# Substitutions in a minibinder against a RimJ/RimL acetyltransferase

Our starting design is a 73-residue minibinder that lays its first and third helices against a RimJ/RimL family protein N-acetyltransferase from Lachnospiraceae. Every structure and binding outcome here is computed, not measured.

The target: MNHNFVAENDKIRIKPMTDEESEQYRLLRNRKDNAPFFFTSITITKEMQRKWFEKYLCDDSQLMFSIYEKATDAFIGGVSIYGVNTKKGEAEVGRIIIDKEIASGKYYGAQSIELVSEVAKNELGLKSLYASIYSSNIPSLKAFRDAGYKDEEIKDNITKVRIEL

The starting design: MSERERAINEAVFHVEKDFSPVRAALDIDPEELRRLAEEFYESFVKNRKPPESPEEIANAFVKALAELAKRKQ

Computed backbone of the complex, before any changes:
């Protein structure tokens, strides 16, 4: 959706993703080291992303955030709140891409999850957030657990985590 | 849940979570996406040696959709 929510800590800030930043996100997404777990060979084209972003701006169930490193003022990735269900007061967190050349060892994944959780509580009035993560994706599970998410269910090869806001 | 159901559910889940630009490029709705995943699964199993994991089948489906979307651009 077209939103204006921002949040920051001492090291990073999150802001609404712009069309230009959606292209930067696509480039990071397409790097093999930043692709979603298990999907490293799949390329998102400029046209696919542009079409999606046009639909995204009109979809009030989705929020995209750009992530900036404050020390350098550099774009370092993105994160999303999506599947917003106002009746249940919940949403999913995911689509986390962080530039590993910049962010290795800096724990920006967990910090980004914390900041979007603050937005969900304070700006969206949501009661909880969840994520569904492959149980073998140890870095992602660590990032969510470090952000205060608790295991809710482990079934097959998927761990579902949740935070009560 | 059967391995078939898991593979189809994971394929649909990954398109919606991480590859929604691919679905947007194809202008397909969620019900059509699920039918395509079911058809892909049946074809994949018929034409392959002993089935791979649900994750590997889901990956193959997303790759197939991405290639289709590229050809329609």
């Amino acid at each position: 959706m077209n939103h204006n929510f921002v949040a920051e800590n001492d090291k990073i800030r999150i802001k609404p993703m712009t069309d230009e930043e959606s292209e930067q996100y696509r480039l990071l997404r397409n790097r093999k080291d930043n692709a979603p777990f298990f999907f490293t060979s799949i390329t998102i084209t400029k046209e696919m992303q542009r079409k999606w972003f046009e639909k995204y701006l009109c979809d009030d169930s989705q929020l995209m955030f750009s992530i900036y490193e404050k020390a350098t003022d550099a774009f370092i990735g993105g994160v999303s709140i999506y599947g917003v269900n106002t009746k249940k007061g919940e949403a999913e967190v995911g689509r986390i891409i962080i530039d590993k050349e910049i962010a290795s060892g800096k724990y920006y994944g967990a910090q980004s999850i914390e900041l979007v959780s603050e937005v969900a509580k304070n700006e969206l009035g949501l009661k909880s957030l969840y994520a569904s993560i492959y149980s073998s994706n140890i870095p992602s599970l660590k990032a969510f657990r470090d952000a205060g998410y608790k295991d809710e269910e482990i079934k097959d090869n998927i761990t579902k985590v949740r935070i009560e806001l | 849940m059967s391995e078939r159901e898991r593979a189809i559910n994971e394929a649909v889940f990954h398109v919606e979570k991480d590859f929604s630009p691919v679905r947007a490029a194809l202008d397909i709705d969620p019900e059509e996406l699920r039918r395509l995943a079911e058809e892909f699964y049946e074809s994949f199993v018929k034409n392959r040696k002993p089935p791979e994991s649900p994750e590997e089948i889901a990956n193959a489906f997303v790759k197939a959709l991405a290639e289709l979307a590229k050809r329609k651009q």

On the binder's first helix, Phe19 nestles among target Arg29, Phe39, Ile42 and Ile44, while Pro21 meets target Ile44, Met48, Gln49 and Trp52. From the third helix, Asn59, Val62 and Lys63 cover the target loop running from Phe38 to Ile42. Residues belong to the binder unless assigned to the target. Each variant is built on and compared with the reference, the best design so far.

1. Would p.Glu10Ile, p.His14Glu and p.Phe19Leu, all in the first helix, likely compromise the binder's hold? Unlikely; the predicted hold stays about the same. Leu19 keeps target Phe39 and Ile42 but lets go of Arg29 and Ile44. Glu14 preserves the hydrogen bond to target Tyr134, and Ile10 makes no lasting contact. A smaller hydrophobic residue at 19 seems adequate in this company.

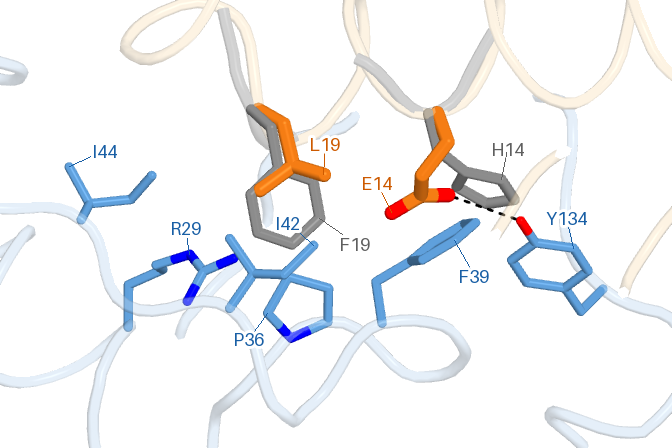
Binder p.Phe19Leu and p.His14Glu, old side chains gray and new ones orange, with target Phe39, Ile42 and Tyr134 in blue. Throughout, dashed lines are the polar contacts of just the one model drawn; some don't hold up in repeat predictions, and the text doesn't count them.

2. True or false: p.Phe19Tyr would boost affinity for the target. False; predicted affinity stays level. The ring keeps its neighbours, and its new hydroxyl hydrogen-bonds to target Arg29. Losses elsewhere may offset this, since His14 and Glu55 no longer pack against target Tyr134.

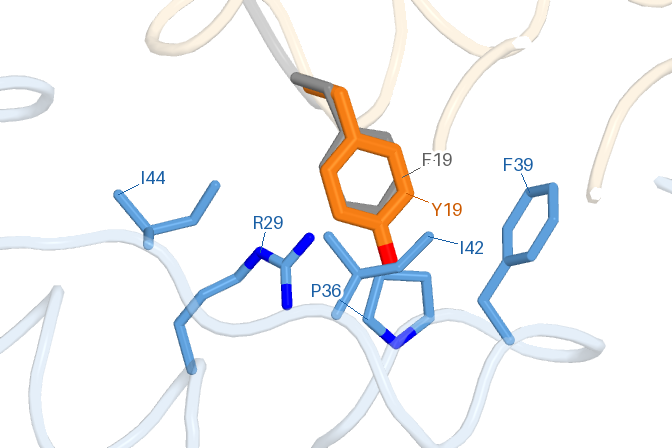
Binder p.Phe19Tyr with target Arg29, Phe39 and Ile42.

3. Briefly, what does p.Gln73His, at the binder's C-terminus, do to binding? It is predicted to impair it. Glutamine hydrogen-bonds to target Thr45 and rests against target Glu47, whereas histidine only grazes the latter. The stiffer ring perhaps cannot place a polar atom where the threonine needs it.

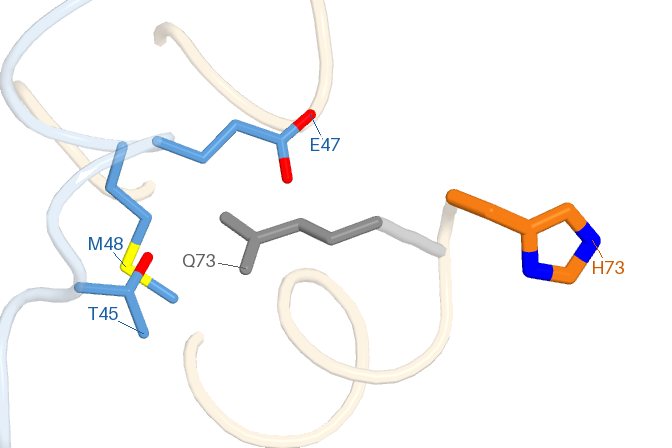
Binder p.Gln73His with target Thr45 and Glu47.

4. Would p.Phe13Trp, p.Phe19Gln and p.Asp27Glu loosen the binder's grip? Yes, the modelled grip weakens. Gln19 hydrogen-bonds to target Arg29 but gives up target Phe39 and Ile44. In the loop after the first helix, Glu27 keeps a salt bridge to target Lys51 and loses that to target Lys55. Trp13 meets target Ser132 as phenylalanine does. Lost hydrophobic contact is a plausible cause, though we cannot separate the substitutions.

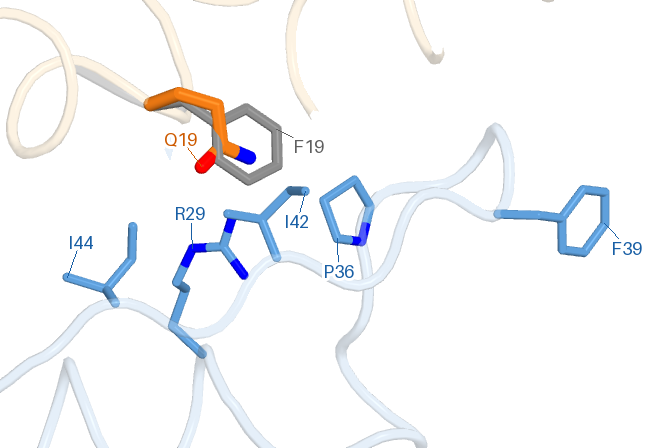
Binder p.Phe19Gln with target Arg29, Phe39 and Ile44.

5. True or false: p.Gln73Glu would raise affinity. True, predicted affinity goes up, and this variant becomes the reference. Glutamate has nearly glutamine's shape and keeps the same contacts with target Thr45 and Glu47. A carboxylate may accept the threonine's hydrogen bond more strongly, but the contacts alone do not explain the gain.

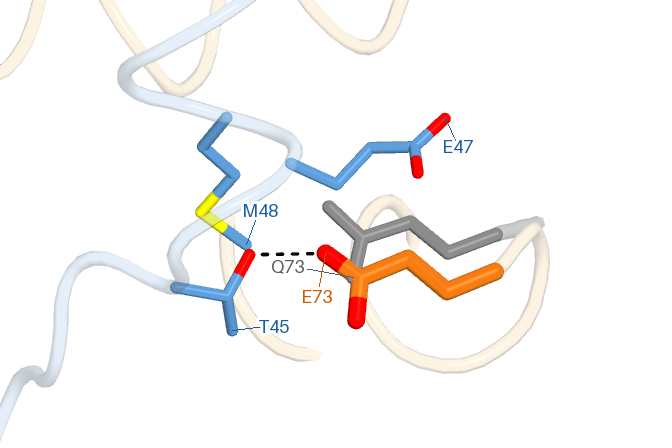
Binder p.Gln73Glu with target Thr45 and Glu47.

6. In short, how does p.Ser20Pro, in the first helix, affect binding? Hardly at all, by prediction. Serine's hydrogen bond to target Trp52 goes, and proline leans on target Arg95 instead. Lys17 and Asn59 lose hydrogen bonds too, but new packing by Phe13 and Lys17 may compensate.

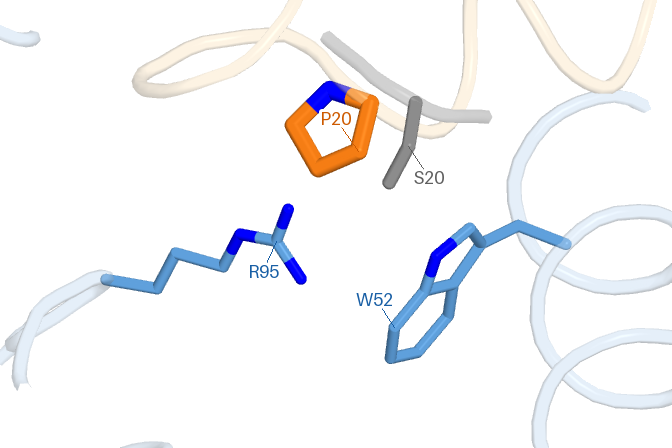
Binder p.Ser20Pro with target Trp52 and Arg95.

7. Would p.Val62Ala, in the third helix, compromise the hold? Yes, a weaker hold is expected. Valine's branched side chain fits against target Phe39 and Ile42, while alanine only brushes the isoleucine. Trimming it probably leaves this hydrophobic patch poorly covered.

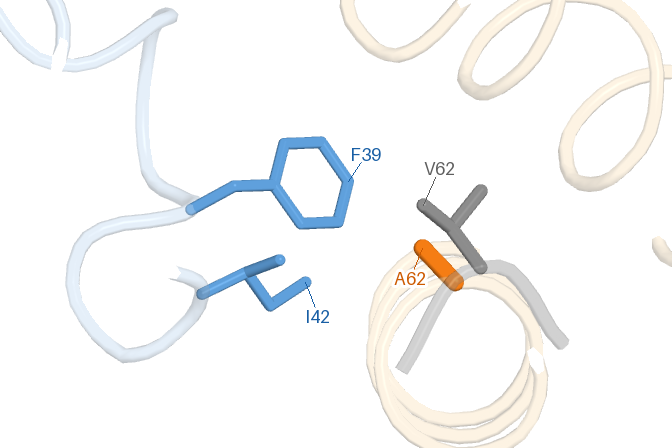
Binder p.Val62Ala with target Phe39 and Ile42.

8. True or false: p.Asn59Gly, a turn earlier, would strengthen binding. False; computed affinity is about unchanged. Asparagine hydrogen-bonds to the backbone of target Phe38 and lies against target Phe39, and glycine scarcely reaches either. Those contacts appear dispensable, or are balanced by new ones, such as Phe13 against target Tyr134 and Ile158.

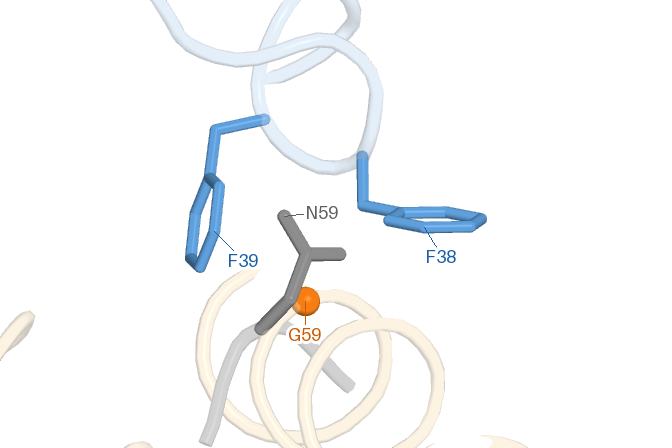
Binder p.Asn59Gly with target Phe38 and Phe39.

9. Briefly, what do p.Phe19Gln, p.Ser20Lys and p.Ala69Leu do to binding? They are predicted to impair it severely. The binder can no longer be placed reliably, so we have no new contacts to read. The variant removes the ring at 19 and the hydroxyl that bonds to target Trp52, and enlarges a third-helix residue near target Met48. Any of these could contribute.

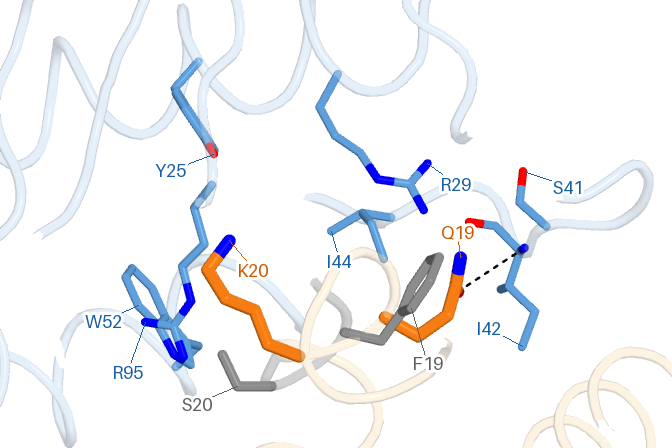
Binder p.Phe19Gln and p.Ser20Lys with target Arg29, Ile42 and Trp52.

10. Would p.Glu10Phe, p.Ala25Leu and p.Ala66Ile weaken the hold? Yes, and the predicted loss is large. Yet each adds contact: Phe10 with target Tyr134 and Ile158, Leu25 with target Glu47 and Lys51, and Ile66 with target Ile42. Meanwhile, Glu55 and Asn59 lose their hydrogen bonds to the target. Extra bulk on both binding helices may disturb how they sit.

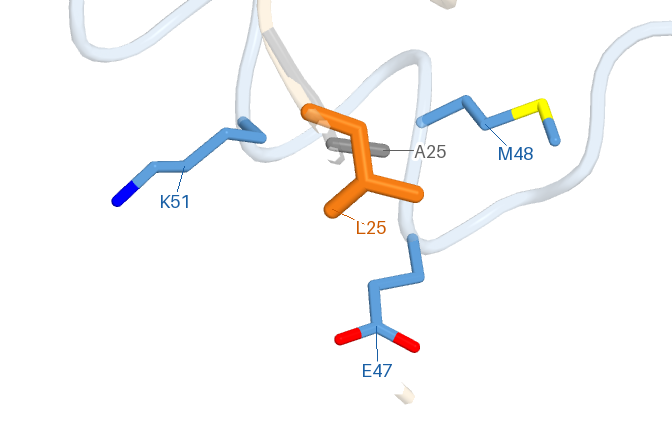
Binder p.Ala25Leu with target Glu47, Met48 and Lys51.

11. True or false: p.Phe19Gln, p.Pro21Phe and p.Ala58Gly would boost affinity. False; predicted affinity falls steeply, and no trustworthy arrangement of the complex emerges. In the reference, compact Pro21 fits against target Ile44, Met48 and Trp52, where a phenyl ring may lack room. Ala58, in the third helix, only skims target Phe39. With position 19 also turning polar, the blame cannot be apportioned.

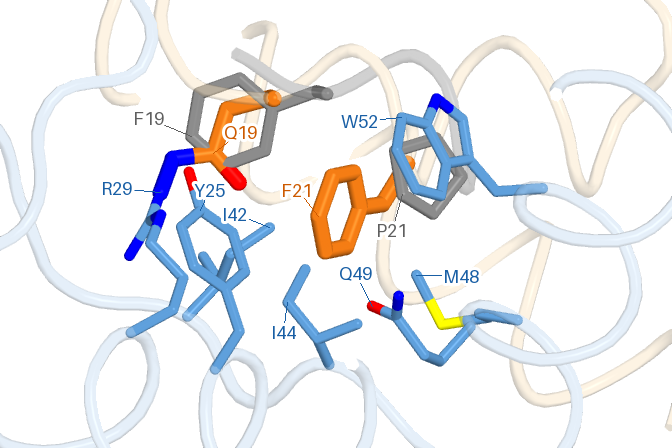
Binder p.Pro21Phe and p.Phe19Gln with target Ile44, Met48 and Trp52.

12. In brief, what does p.Glu10Asn mean for binding? No real effect is predicted. Glutamate lies at the fringe of target Tyr134 and Ile158, and asparagine just grazes the latter. So loose a contact probably makes little use of the charge.

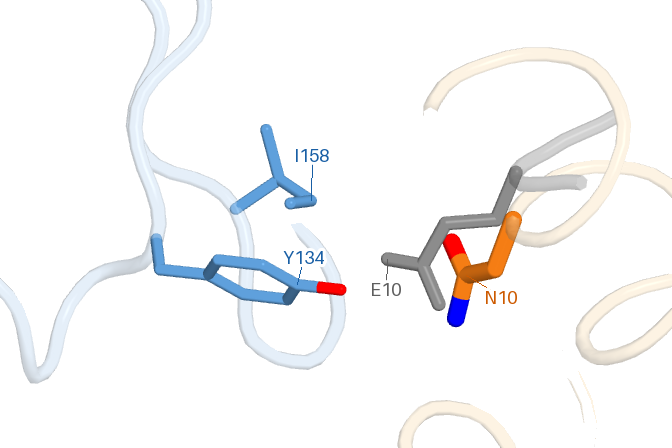
Binder p.Glu10Asn with target Tyr134 and Ile158.

13. Would p.Phe19Tyr, p.Ala25Gly and p.Lys63Arg likely compromise the hold? Unlikely; the modelled hold tightens, and all three join Glu73 in the new reference. Tyr19 keeps the ring's contacts, adds target Pro36 and hydrogen-bonds to target Arg29, as the backbone of Asp18 now does. Gly25 eases away from target Met48, while Arg63 rests on target Ile42 as lysine does. Tyrosine alone is neutral in the starting design, so the gain may come from its companions or from the combination.

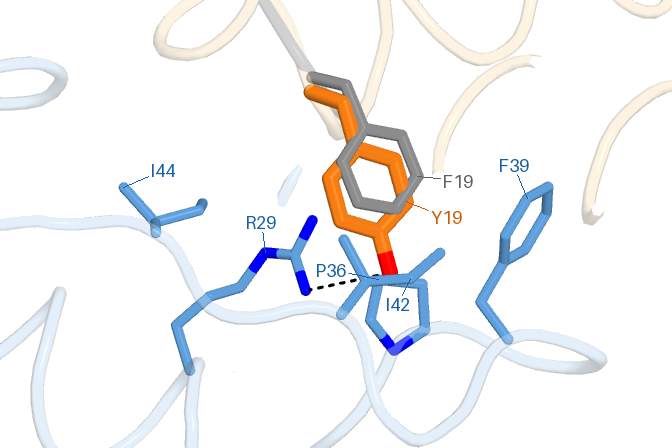
Binder p.Phe19Tyr with target Arg29, Pro36 and Phe39.

14. True or false: p.Met1Gln, p.Val15Ile and p.Pro54Leu would increase affinity. False; expected affinity stays level. Positions 15 and 54, in the first and third helices, have no stable contact with the target before or after, and the N-terminal Gln1 merely brushes target Lys155. These positions probably contribute little to the interface.

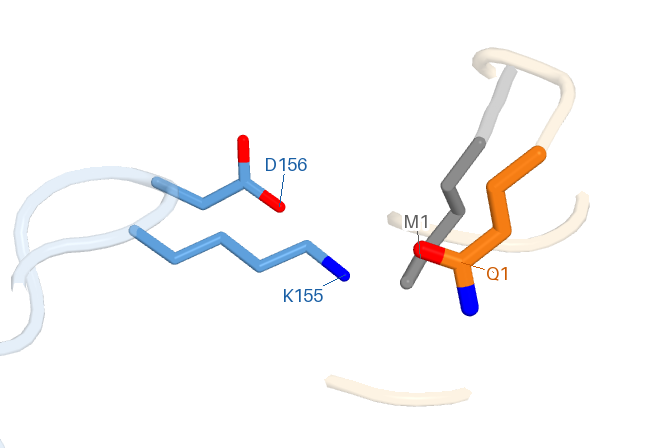
Binder p.Met1Gln with target Lys155 and Asp156.

15. Briefly, how do p.Lys17Tyr, p.Tyr19Trp and p.Val22Leu, all in the first helix, affect binding? They greatly impair it in the prediction. Tyr17 trades hydrogen bonds with target Arg95 and Ser132 for packing against target Tyr82 and Gly94. Trp19 loses target Arg29 and Phe39, while Leu22 meets target Met48 more fully. The added packing may be a poor exchange, though no substitution is tested alone.

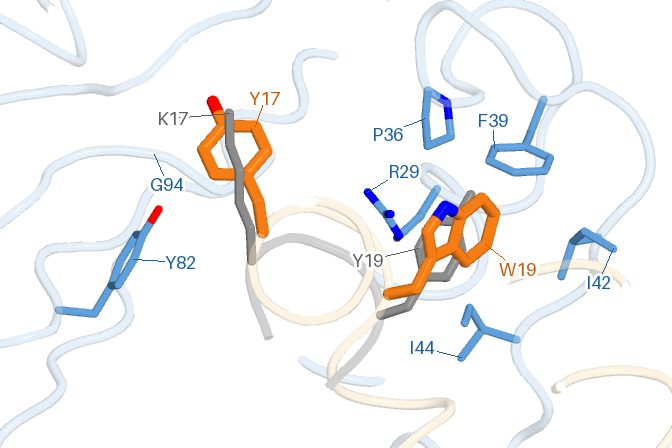
Binder p.Tyr19Trp and p.Lys17Tyr with target Arg29, Phe39 and Tyr82.

16. Would p.Tyr19Asp loosen the grip? Yes, the computed grip is far weaker. Aspartate forms a salt bridge with target Arg29 and still touches target Ile42, but abandons target Pro36, Phe39 and Ile44. This single substitution suggests that pairing charges cannot make up for stripping a ring from a largely hydrophobic site.

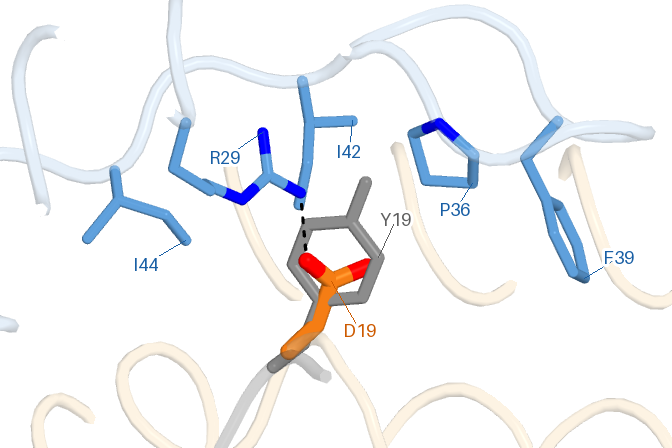
Binder p.Tyr19Asp with target Arg29, Phe39 and Ile44.

17. True or false: p.Ile8Val, p.Asn59Gly and p.Lys72Ala would boost affinity. False; predicted affinity holds steady. Positions 8 and 72, in the first and third helices, stay clear of lasting target contact. Gly59 again forfeits the hydrogen bond to the backbone of target Phe38, but Arg63 now bonds there and to target Ser41, perhaps standing in for it.

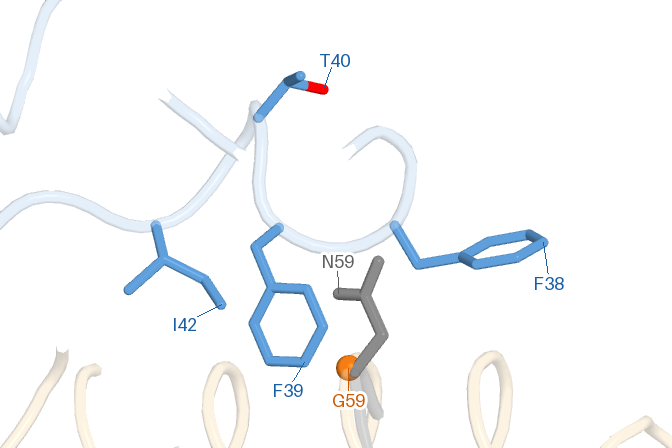
Binder p.Asn59Gly with target Phe38, Phe39 and Ile42.

18. In short, what do p.Pro21Asp, p.Asn59Asp and p.Lys70Leu do to binding? They are expected to impair it badly, and the binder's position becomes too uncertain to assign contacts. Carboxylates replace residues that face target Trp52 and Phe39, and the third helix loses the lysine lying against target Thr45. The cost of burying charge against nonpolar surfaces is one possible reason.

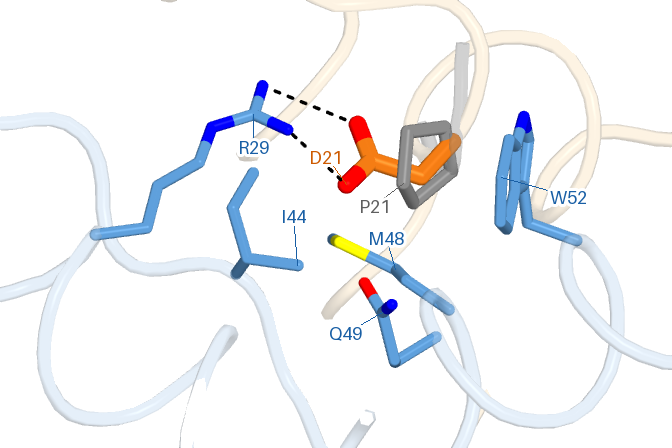
Binder p.Pro21Asp with target Ile44, Met48 and Trp52.

19. Would p.Glu55Asp, p.Asn59Leu and p.Val62Met, all in the third helix, compromise the hold? Yes, the predicted hold weakens. The shorter Asp55 loses the hydrogen bond to target Asn157 and most contact with target Phe38 and Tyr134. Leu59 keeps target Phe39 but lacks asparagine's hydrogen bond, and Met62 retains only target Ile42. Since position 59 tolerates glycine, we might suspect 55 or 62, although leucine could bring its own cost.

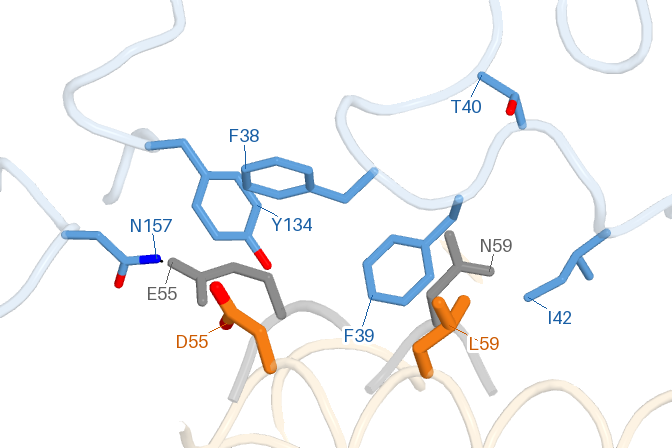
Binder p.Asn59Leu and p.Glu55Asp with target Phe38, Tyr134 and Asn157.

The best design overall is variant 13, which carries p.Phe19Tyr, p.Ala25Gly, p.Lys63Arg and p.Gln73Glu. Its interface is modelled with confidence, and it is predicted to bind far better than the starting design.

Its sequence: MSERERAINEAVFHVEKDYSPVRAGLDIDPEELRRLAEEFYESFVKNRKPPESPEEIANAFVRALAELAKRKE

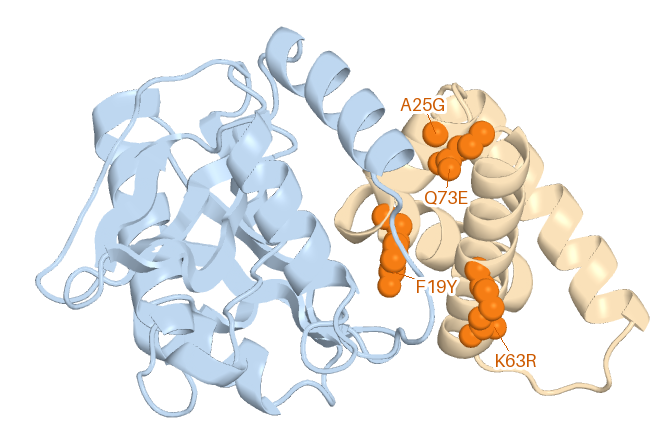
The whole final complex, target pale blue and binder pale orange, with side chains that differ from the start as orange spheres.

So what does this target want from a binder? The predictions favor tyrosine or phenylalanine at position 19, covering target Phe39, Ile42 and Ile44, with tyrosine also bonding to target Arg29. They favor valine over alanine at 62, against the same patch, and glutamate at 73, beside target Thr45. On the weaker evidence of combined substitutions, they favor keeping compact Pro21 against target Met48 and Trp52, retaining the hydrogen-bonding Lys17 and Glu55, and leaving 25 and 66 small. Position 59 can spare its side chain.

The predictions argue against aspartate at 19 and histidine at 73 and, less directly, against glutamine or tryptophan at 19 and bulk or charge at 21. Above all, they discourage trading away cover of the target's hydrophobic patch for a new salt bridge.